# Nanobody design against the HscB J domain

The target is the J domain of the co-chaperone protein HscB homolog from *Colwellia psychrerythraea*.

Target sequence: NYFQLFNIEVSFDVDLQQLSSSYQTLQKTVHPDKFAHASEQEQRIAVQKSAQINDAYQTLKNPLQRAEYILVQ

Starting nanobody, numbered sequentially along the chain: EVQLVESGGGLVQPGGSLRLSCAASGGTLSGSVVGWFRQAPGKEREFVAAILVSRGRTAYADSVKGRFTISADNSKNTAYLQMNSLKPEDTAVYYCAKLVGPNEVDWGQGTLVTVSS

Backbone model:
Amino acid sequence: NYFQLFNIEVSFDVDLQQLSSSYQTLQKTVHPDKFAHASEQEQRIAVQKSAQINDAYQTLKNPLQRAEYILVQ
Amino acid sequence: EVQLVESGGGLVQPGGSLRLSCAASGGTLSGSVVGWFRQAPGKEREFVAAILVSRGRTAYADSVKGRFTISADNSKNTAYLQMNSLKPEDTAVYYCAKLVGPNEVDWGQGTLVTVSS
Repeated sequence: NYFQLFNIEVSFDVDLQQLSSSYQTLQKTVHPDKFAHASEQEQRIAVQKSAQINDAYQTLKNPLQRAEYILVQ
Repeated sequence: EVQLVESGGGLVQPGGSLRLSCAASGGTLSGSVVGWFRQAPGKEREFVAAILVSRGRTAYADSVKGRFTISADNSKNTAYLQMNSLKPEDTAVYYCAKLVGPNEVDWGQGTLVTVSS
């Protein structure tokens, strides 16, 4: 789930600085510069993972979207 | 577009109760997540409660669990926040919010709740 992705506890109240820090760390691992010499397939996977990380971040950053995510589970 | 109007705020003594209402117009609350947030002077807006209207599933901030109850009445297109055992730290402007899309939330104008002797 999105909370596990960022290594934080499931909660309706989230430390946004901690969330932002985890997001930045994860995005560094899939940043296009790290894959400049990788195959085209590896580059596409990195872009896809970066988008997934961003989507999870945007969901957990917004308090009401975060609540929806938890309540739908 | 949905318009949200909060009501029911006021001055109340510690230990008292208030019921806030959030009436929606121009759209429906059903099929959506509706929440209550509050903002005390000089503080950030914080989550209080949410309800997934279609399923009636609810969630609460730890600070209000057991004292506050969120509900919705689809026939009146209105969400409610029943606030019991009120404390001075509950003093804030309370906002109703409806999730309308990715990163899009409709907010009401707010209603002031003051808990003081």

All structures and binding effects here are computed, not measured.

## Mutant 1

The binder's Gly35 goes to Asp, Thr58 to Leu and Gly101 to Asn. In the starting design, the first parent, they only graze target Leu64, Leu71 and Gln65, respectively. With these replacements, engagement with the target is predicted to be impaired. No reliable binding mode emerges, so contacts cannot explain the loss.

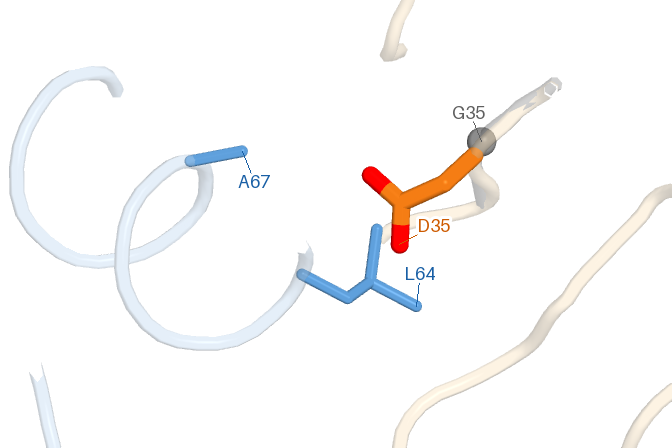
Gly35 to Asp, overlaid on the parent's pose, with the old residue gray, the new one orange and target Leu64 and Ala67 blue. Dashes in these pictures mark polar contacts in a single prediction; a bond that most other predictions lack is treated as absent in the text.

## Mutant 2

Asn103 in CDR3, whose backbone hydrogen bonds to target Gln65, becomes His. The replacement is computed to be neutral for binding. His keeps that bond, adds another to Gln65 and rests against target Gln58 and Gln65, with no evident benefit.

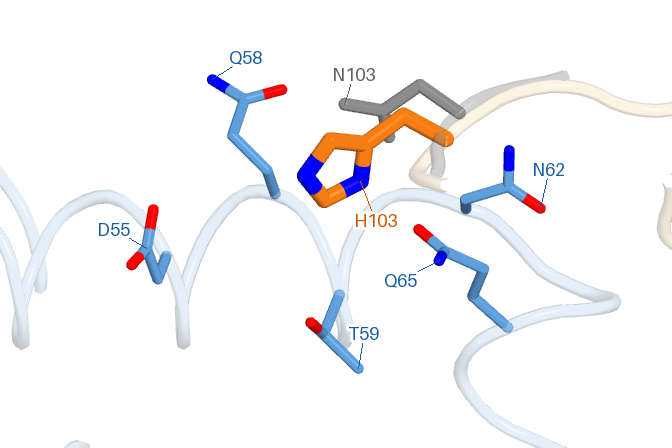
Asn103 to His, with target Gln58, Asn62 and Gln65.

## Mutant 3

Arg55 in CDR2, in marginal contact with target Val72, becomes Met. In this mutant, the modelled association is as strong as in the parent. Met makes no lasting contact, suggesting that the position is peripheral.

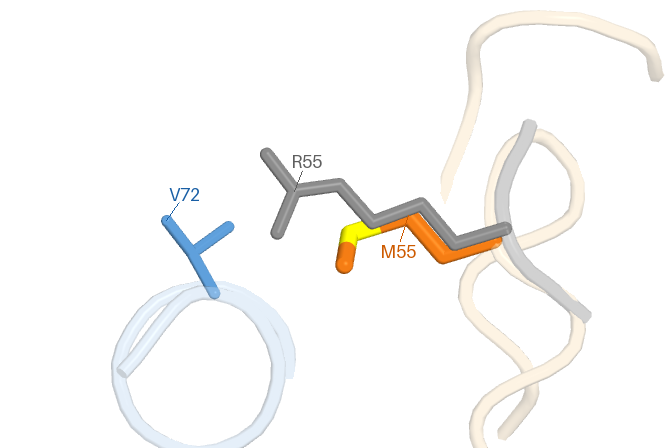
Arg55 to Met, with target Val72.

## Mutant 4

The binder's Asn103, bonded through its backbone to target Gln65, becomes Gly. With Gly present, predicted binding appears unaffected. The hydrogen bond needs no side chain and survives, which may be why Asn, His and Gly perform alike.

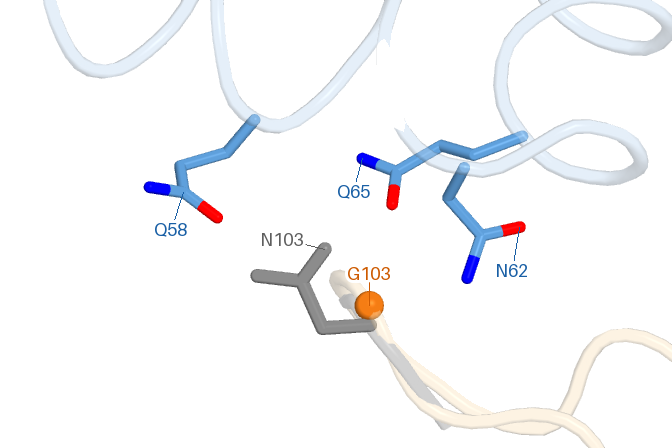
Asn103 to Gly, with target Gln58, Asn62 and Gln65.

## Mutant 5

Thr58 in CDR2, which brushes target Leu71, becomes Val. Against the parent, this mutant ties on predicted affinity. The similarly shaped Val is just as loosely engaged, so the Thr hydroxyl seems dispensable.

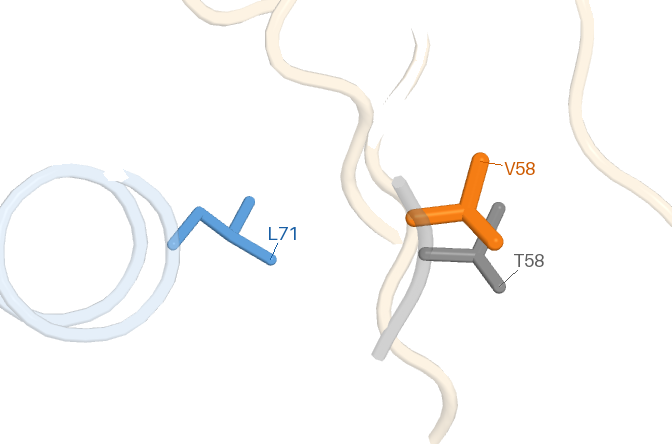
Thr58 to Val, with target Leu71.

## Mutant 6

The binder's Arg57 goes to Lys, Gly101 to Ala and Val105 to Tyr. Arg57 lies against target Leu71 and hydrogen bonds to the target backbone at Leu71 and Gln73. Gly101 skims target Gln65, and Val105 sits on target Leu64. Binding is expected to stay level with the parent.

Lys57 keeps only the Leu71 hydrogen bond, while Ala101 and Tyr105 repeat the old contacts. Binder Asn103 trades its bond to target Gln65 for one to target Asn62. Binder Asp62 gains a backbone hydrogen bond with target Asp13 but brings like charges together. The gains and losses may cancel.

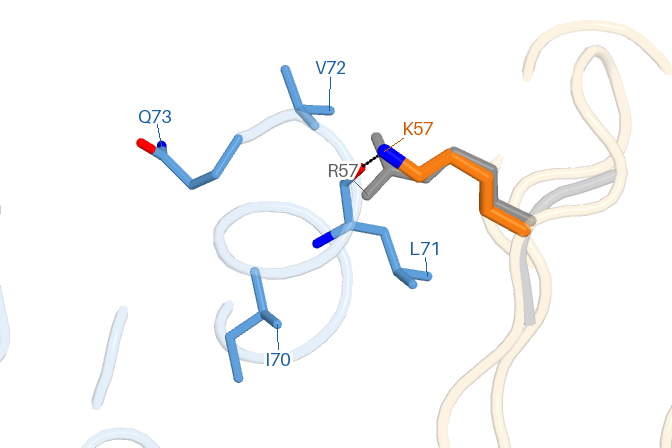
Arg57 to Lys, with target Leu71, Val72 and Gln73.

## Mutant 7

The binder's Thr58 goes to Tyr, Ala97 to Trp and Lys98 to Tyr. The first lightly touches target Leu71, and the others just reach target Leu64. If the binder takes on these replacements, its modelled engagement will likely be impaired. The mutant cannot be placed with confidence; crowding by the aromatic rings is one possible cause.

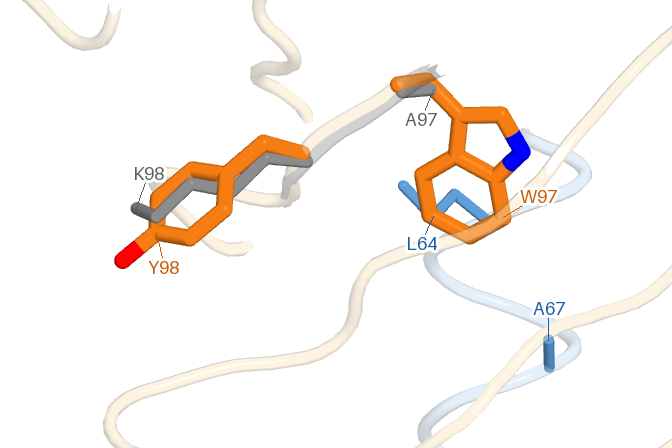
Ala97 to Trp and Lys98 to Tyr, overlaid on the parent's pose, with target Leu64 and Ala67.

## Mutant 8

The binder's Thr58, at the fringe of target Leu71, becomes His. This is predicted to be neutral for binding. Like Thr and Val, His scarcely meets Leu71, so this side chain probably contributes little.

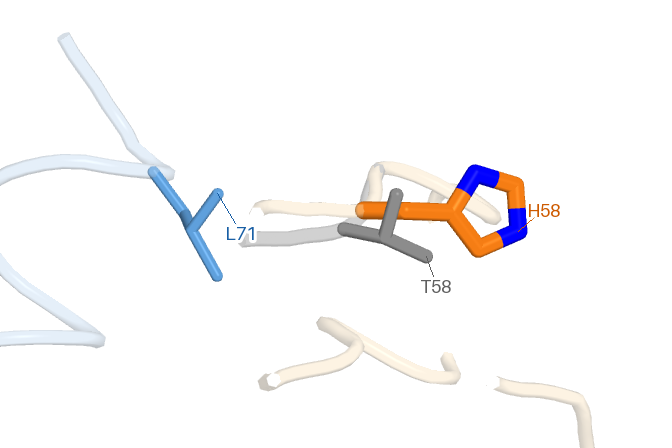
Thr58 to His, with target Leu71.

## Mutant 9

Leu99 in CDR3, nestled against target Leu64, Gln65 and Glu68, becomes Lys. In this mutant, computed binding is stronger than in the parent.

Lys99 lies along Glu68 and forms a salt bridge with it, so a positive charge probably suits this acidic spot better than a hydrocarbon does. Binder Phe47 also gains contact with target Ala67 and a backbone hydrogen bond with target Asp13. In exchange, binder Glu46 nears the like-charged Asp13, binder Leu52 eases off target Leu71, and binder Asn103 loses its backbone bond to Gln65. This mutant becomes the parent.

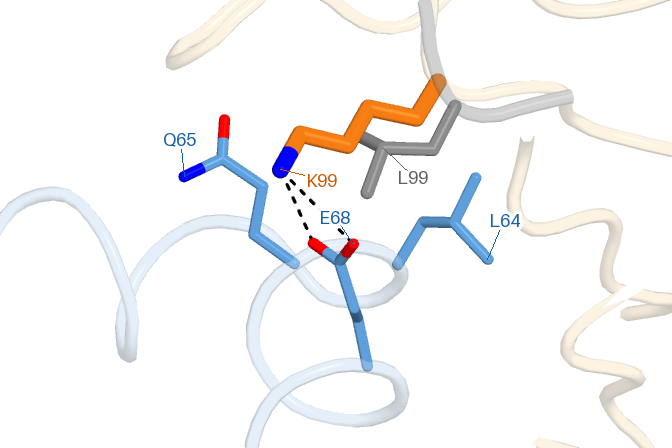
Leu99 to Lys, with target Leu64, Gln65 and Glu68.

## Mutant 10

Pro102 in CDR3, whose backbone hydrogen bonds to target Gln65, becomes Gln. In its presence, predicted binding appears diminished. The bond persists, so contacts do not explain the loss. The rigid proline ring may help hold the loop in shape.

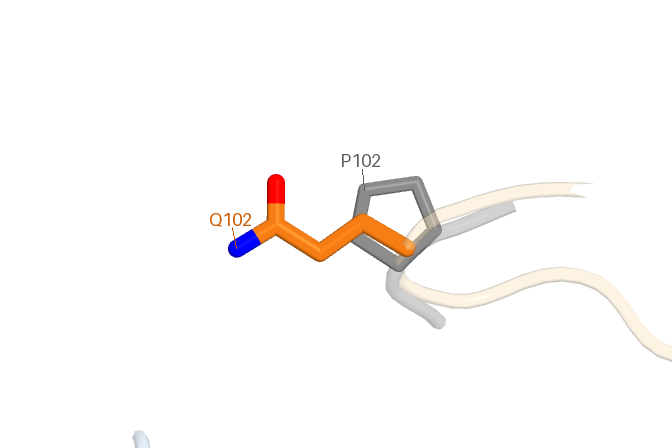
Pro102 to Gln, with no target residue near enough to show.

## Mutant 11

Ile51 in CDR2, which only grazes target Leu71, becomes Leu. Against the parent, this mutant wins on predicted affinity and is carried forward. Leu51 touches Leu71 just as faintly, leaving the gain unexplained, though it might subtly adjust how CDR2 sits.

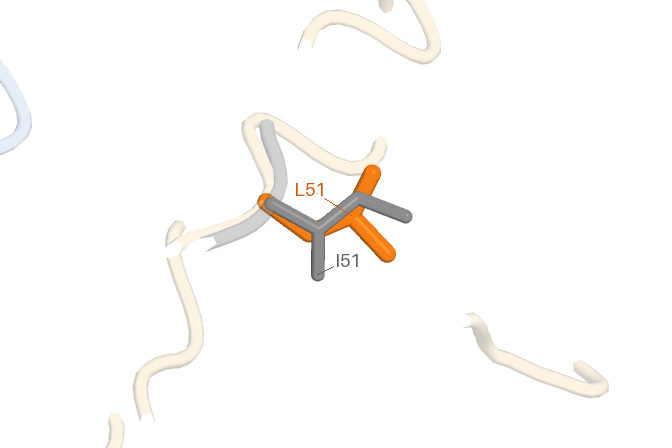
Ile51 to Leu, with no target residue within drawing range.

## Mutant 12

The binder's Lys99, which lies against target Glu68 and pairs with its charge, returns to Leu. Binding is expected to decrease sharply relative to the parent.

Leu recovers its contacts with target Leu64 and Gln65 and still touches Glu68, but cannot form the salt bridge. Among other shifts, binder Phe47 and Trp107 lose their hold on target Ala67 and Pro63, respectively. The reversal supports the inference that charge pairing matters more here than nonpolar contact.

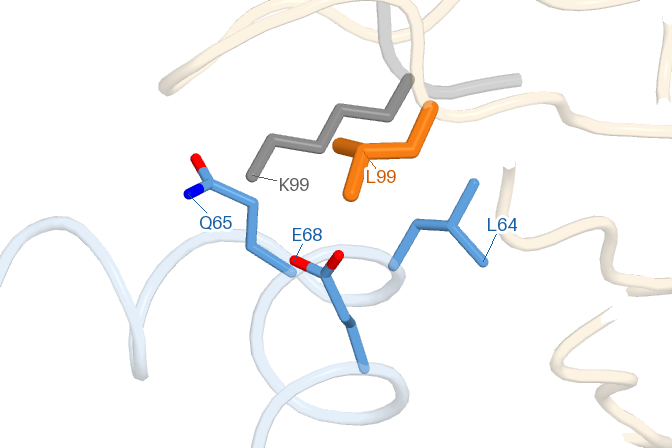
Lys99 to Leu, with target Leu64, Gln65 and Glu68.

## Mutant 13

The binder's Ala97 goes to Ser, Lys99 to His and Asn103 to Lys. In the parent they respectively brush target Leu64, form the salt bridge to target Glu68 and hydrogen bond to target Gln65. With these replacements, engagement is predicted to be severely impaired. No dependable complex is obtained. The mostly uncharged His is probably a poor partner for Glu68, but its effect is not isolated.

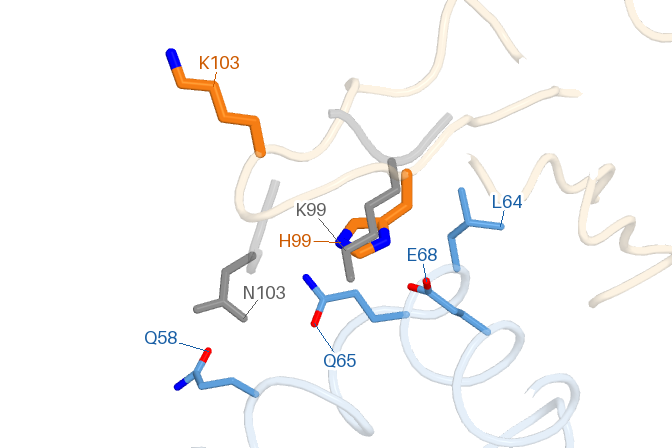
Lys99 to His and Asn103 to Lys, with target Gln58, Gln65 and Glu68.

## Mutant 14

The binder's Arg57, which leans on target Leu71 and hydrogen bonds to its backbone, becomes Val. The replacement is modelled as neutral for binding. Val loses the bond and most of the contact, suggesting that Arg gives little net benefit here.

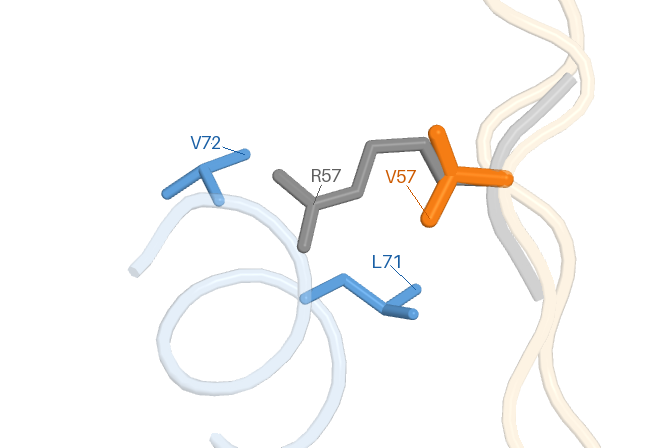
Arg57 to Val, with target Leu71 and Val72.

## Mutant 15

The binder's Leu52 goes to Ile, Arg57 to Leu and Val105 to Asp. Leu52 skims target Leu71 and Val72, Arg57 touches and hydrogen bonds to Leu71, and Val105 rests on target Asn62 and Leu64. In this mutant, predicted binding is stronger than in the parent.

Ile52 settles against target Glu68 and Leu71, while Leu57 hardly reaches Leu71. Asp105 stays on Leu64 and hydrogen bonds to Asn62. Target Gln65 loses its bond to binder Asn103 but gains one to the backbone of binder Gly101. Binder Lys99 shifts its packing from Glu68 to Gln65, keeping the salt bridge. A closer fit at 52 and a hydrogen bond acceptor at 105 may both help, though neither is tested alone. All three replacements enter the parent.

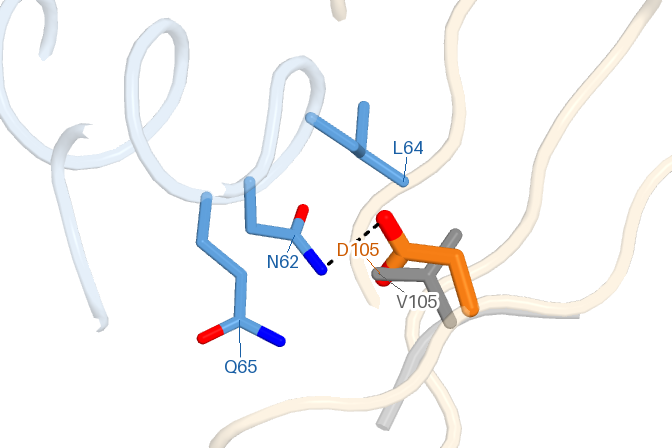
Val105 to Asp, with target Asn62, Leu64 and Gln65.

## Mutant 16

The binder's Ala50 goes to Leu, Asn103 to Phe and Asp105 to Trp. Ala50 lightly meets target Leu64, Ala67 and Leu71, Asn103 lies on target Gln58, and Asp105 bonds to target Asn62 while touching Leu64. Binding is expected to fall far below that of the parent.

Leu50 now contacts target Ala67 and Glu68, Phe103 reaches target Asp55, and Trp105 bonds to target Gln65 instead of Asn62. Binder Val33 loses target Leu64, binder Phe37 loses target Pro63, and binder Phe47 loses its bond to target Asp13. The combined bulk seems to shift the binder out of its former fit.

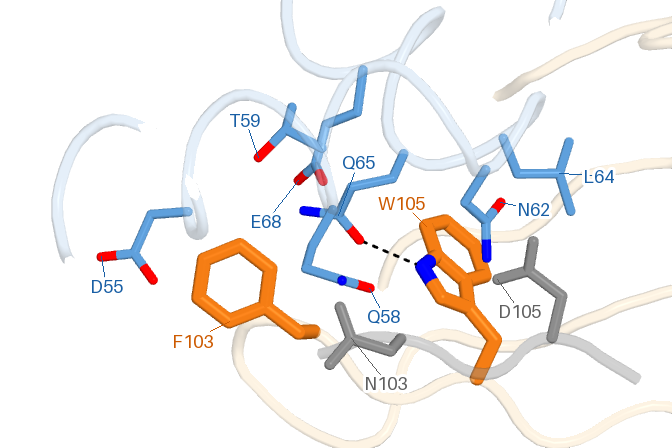
Asp105 to Trp and Asn103 to Phe, with target Asp55, Gln58, Asn62, Leu64 and Gln65.

## Mutant 17

Val33 in CDR1, tucked against target Leu64 and Glu68, becomes Arg. With Arg present, computed binding appears greatly diminished. Arg33 leaves Leu64 and forms a salt bridge to Glu68, while binder Lys99 loses its own and binder Gly101 loses its bond to target Gln65. The added charge probably competes with Lys99 while sacrificing useful nonpolar contact.

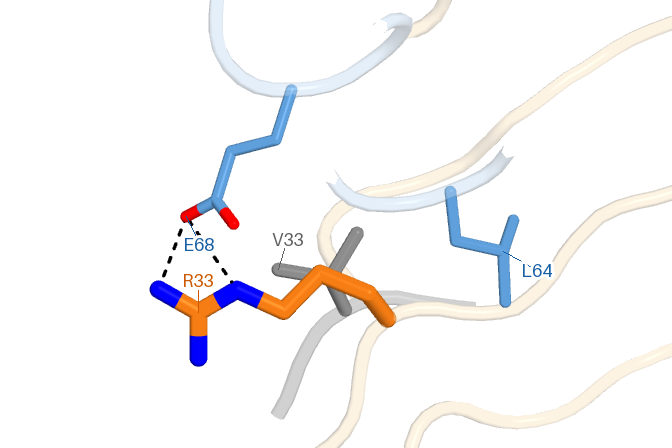
Val33 to Arg, with target Leu64 and Glu68.

## Mutant 18

Ala97 in CDR3, just within reach of target Leu64, becomes Leu. Against the parent, this mutant loses on predicted affinity. Leu97 presses on target Pro63 and Leu64, and binder Asp105 gains a bond to the Leu64 backbone. However, binder Phe37 loses Leu64 and binder Phe47 loses target Ala67, so the larger side chain may displace more valuable framework contacts.

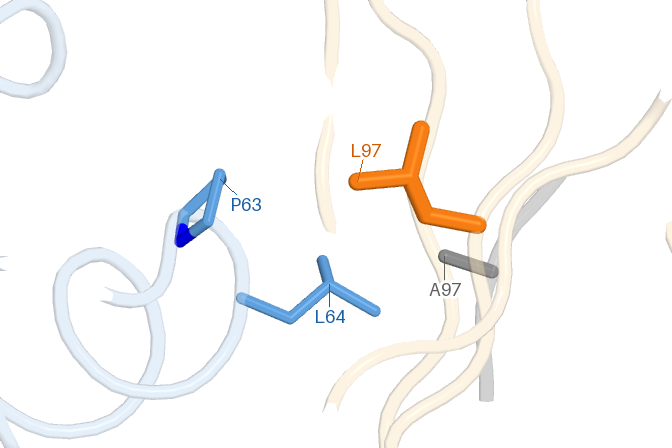
Ala97 to Leu, with target Pro63 and Leu64.

## The resulting design

The best design is mutant 15, which differs from the start by Ile51 to Leu, Leu52 to Ile, Arg57 to Leu, Leu99 to Lys and Val105 to Asp. It is predicted to bind far better than the starting nanobody, with moderate confidence in the modelled interface.

Final sequence: EVQLVESGGGLVQPGGSLRLSCAASGGTLSGSVVGWFRQAPGKEREFVAALIVSRGLTAYADSVKGRFTISADNSKNTAYLQMNSLKPEDTAVYYCAKKVGPNEDDWGQGTLVTVSS

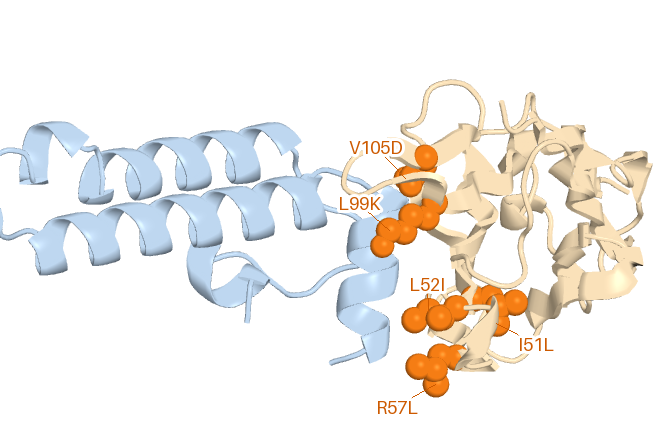
The final complex, with the target pale blue, the binder pale orange and side chains that differ from the start as orange spheres.

## What this target wants

The predictions most clearly favor Lys at binder position 99, paired with target Glu68. Around it they favor nonpolar packing: binder Val33 and Phe37 on target Leu64, Phe47 on target Phe12 and Ala67, and Ile52 and Ala59 on target Leu71. In CDR3, Asp105 bonds to target Asn62 and the backbone bonds to target Gln65. Ile52 and Asp105 are supported only as a set with Leu57. Binder Leu51 and Pro102 are also favored, for reasons the contacts do not reveal, while positions 55, 57, 58 and 103 tolerate the single replacements tried.

The predictions argue against removing the charge at binder position 99, adding a rival positive charge at 33, enlarging Ala97, or adding bulk at 50, 103 and 105 together. They tend to disfavor new contacts that come at the expense of the Lys99 salt bridge or the framework's aromatic packing.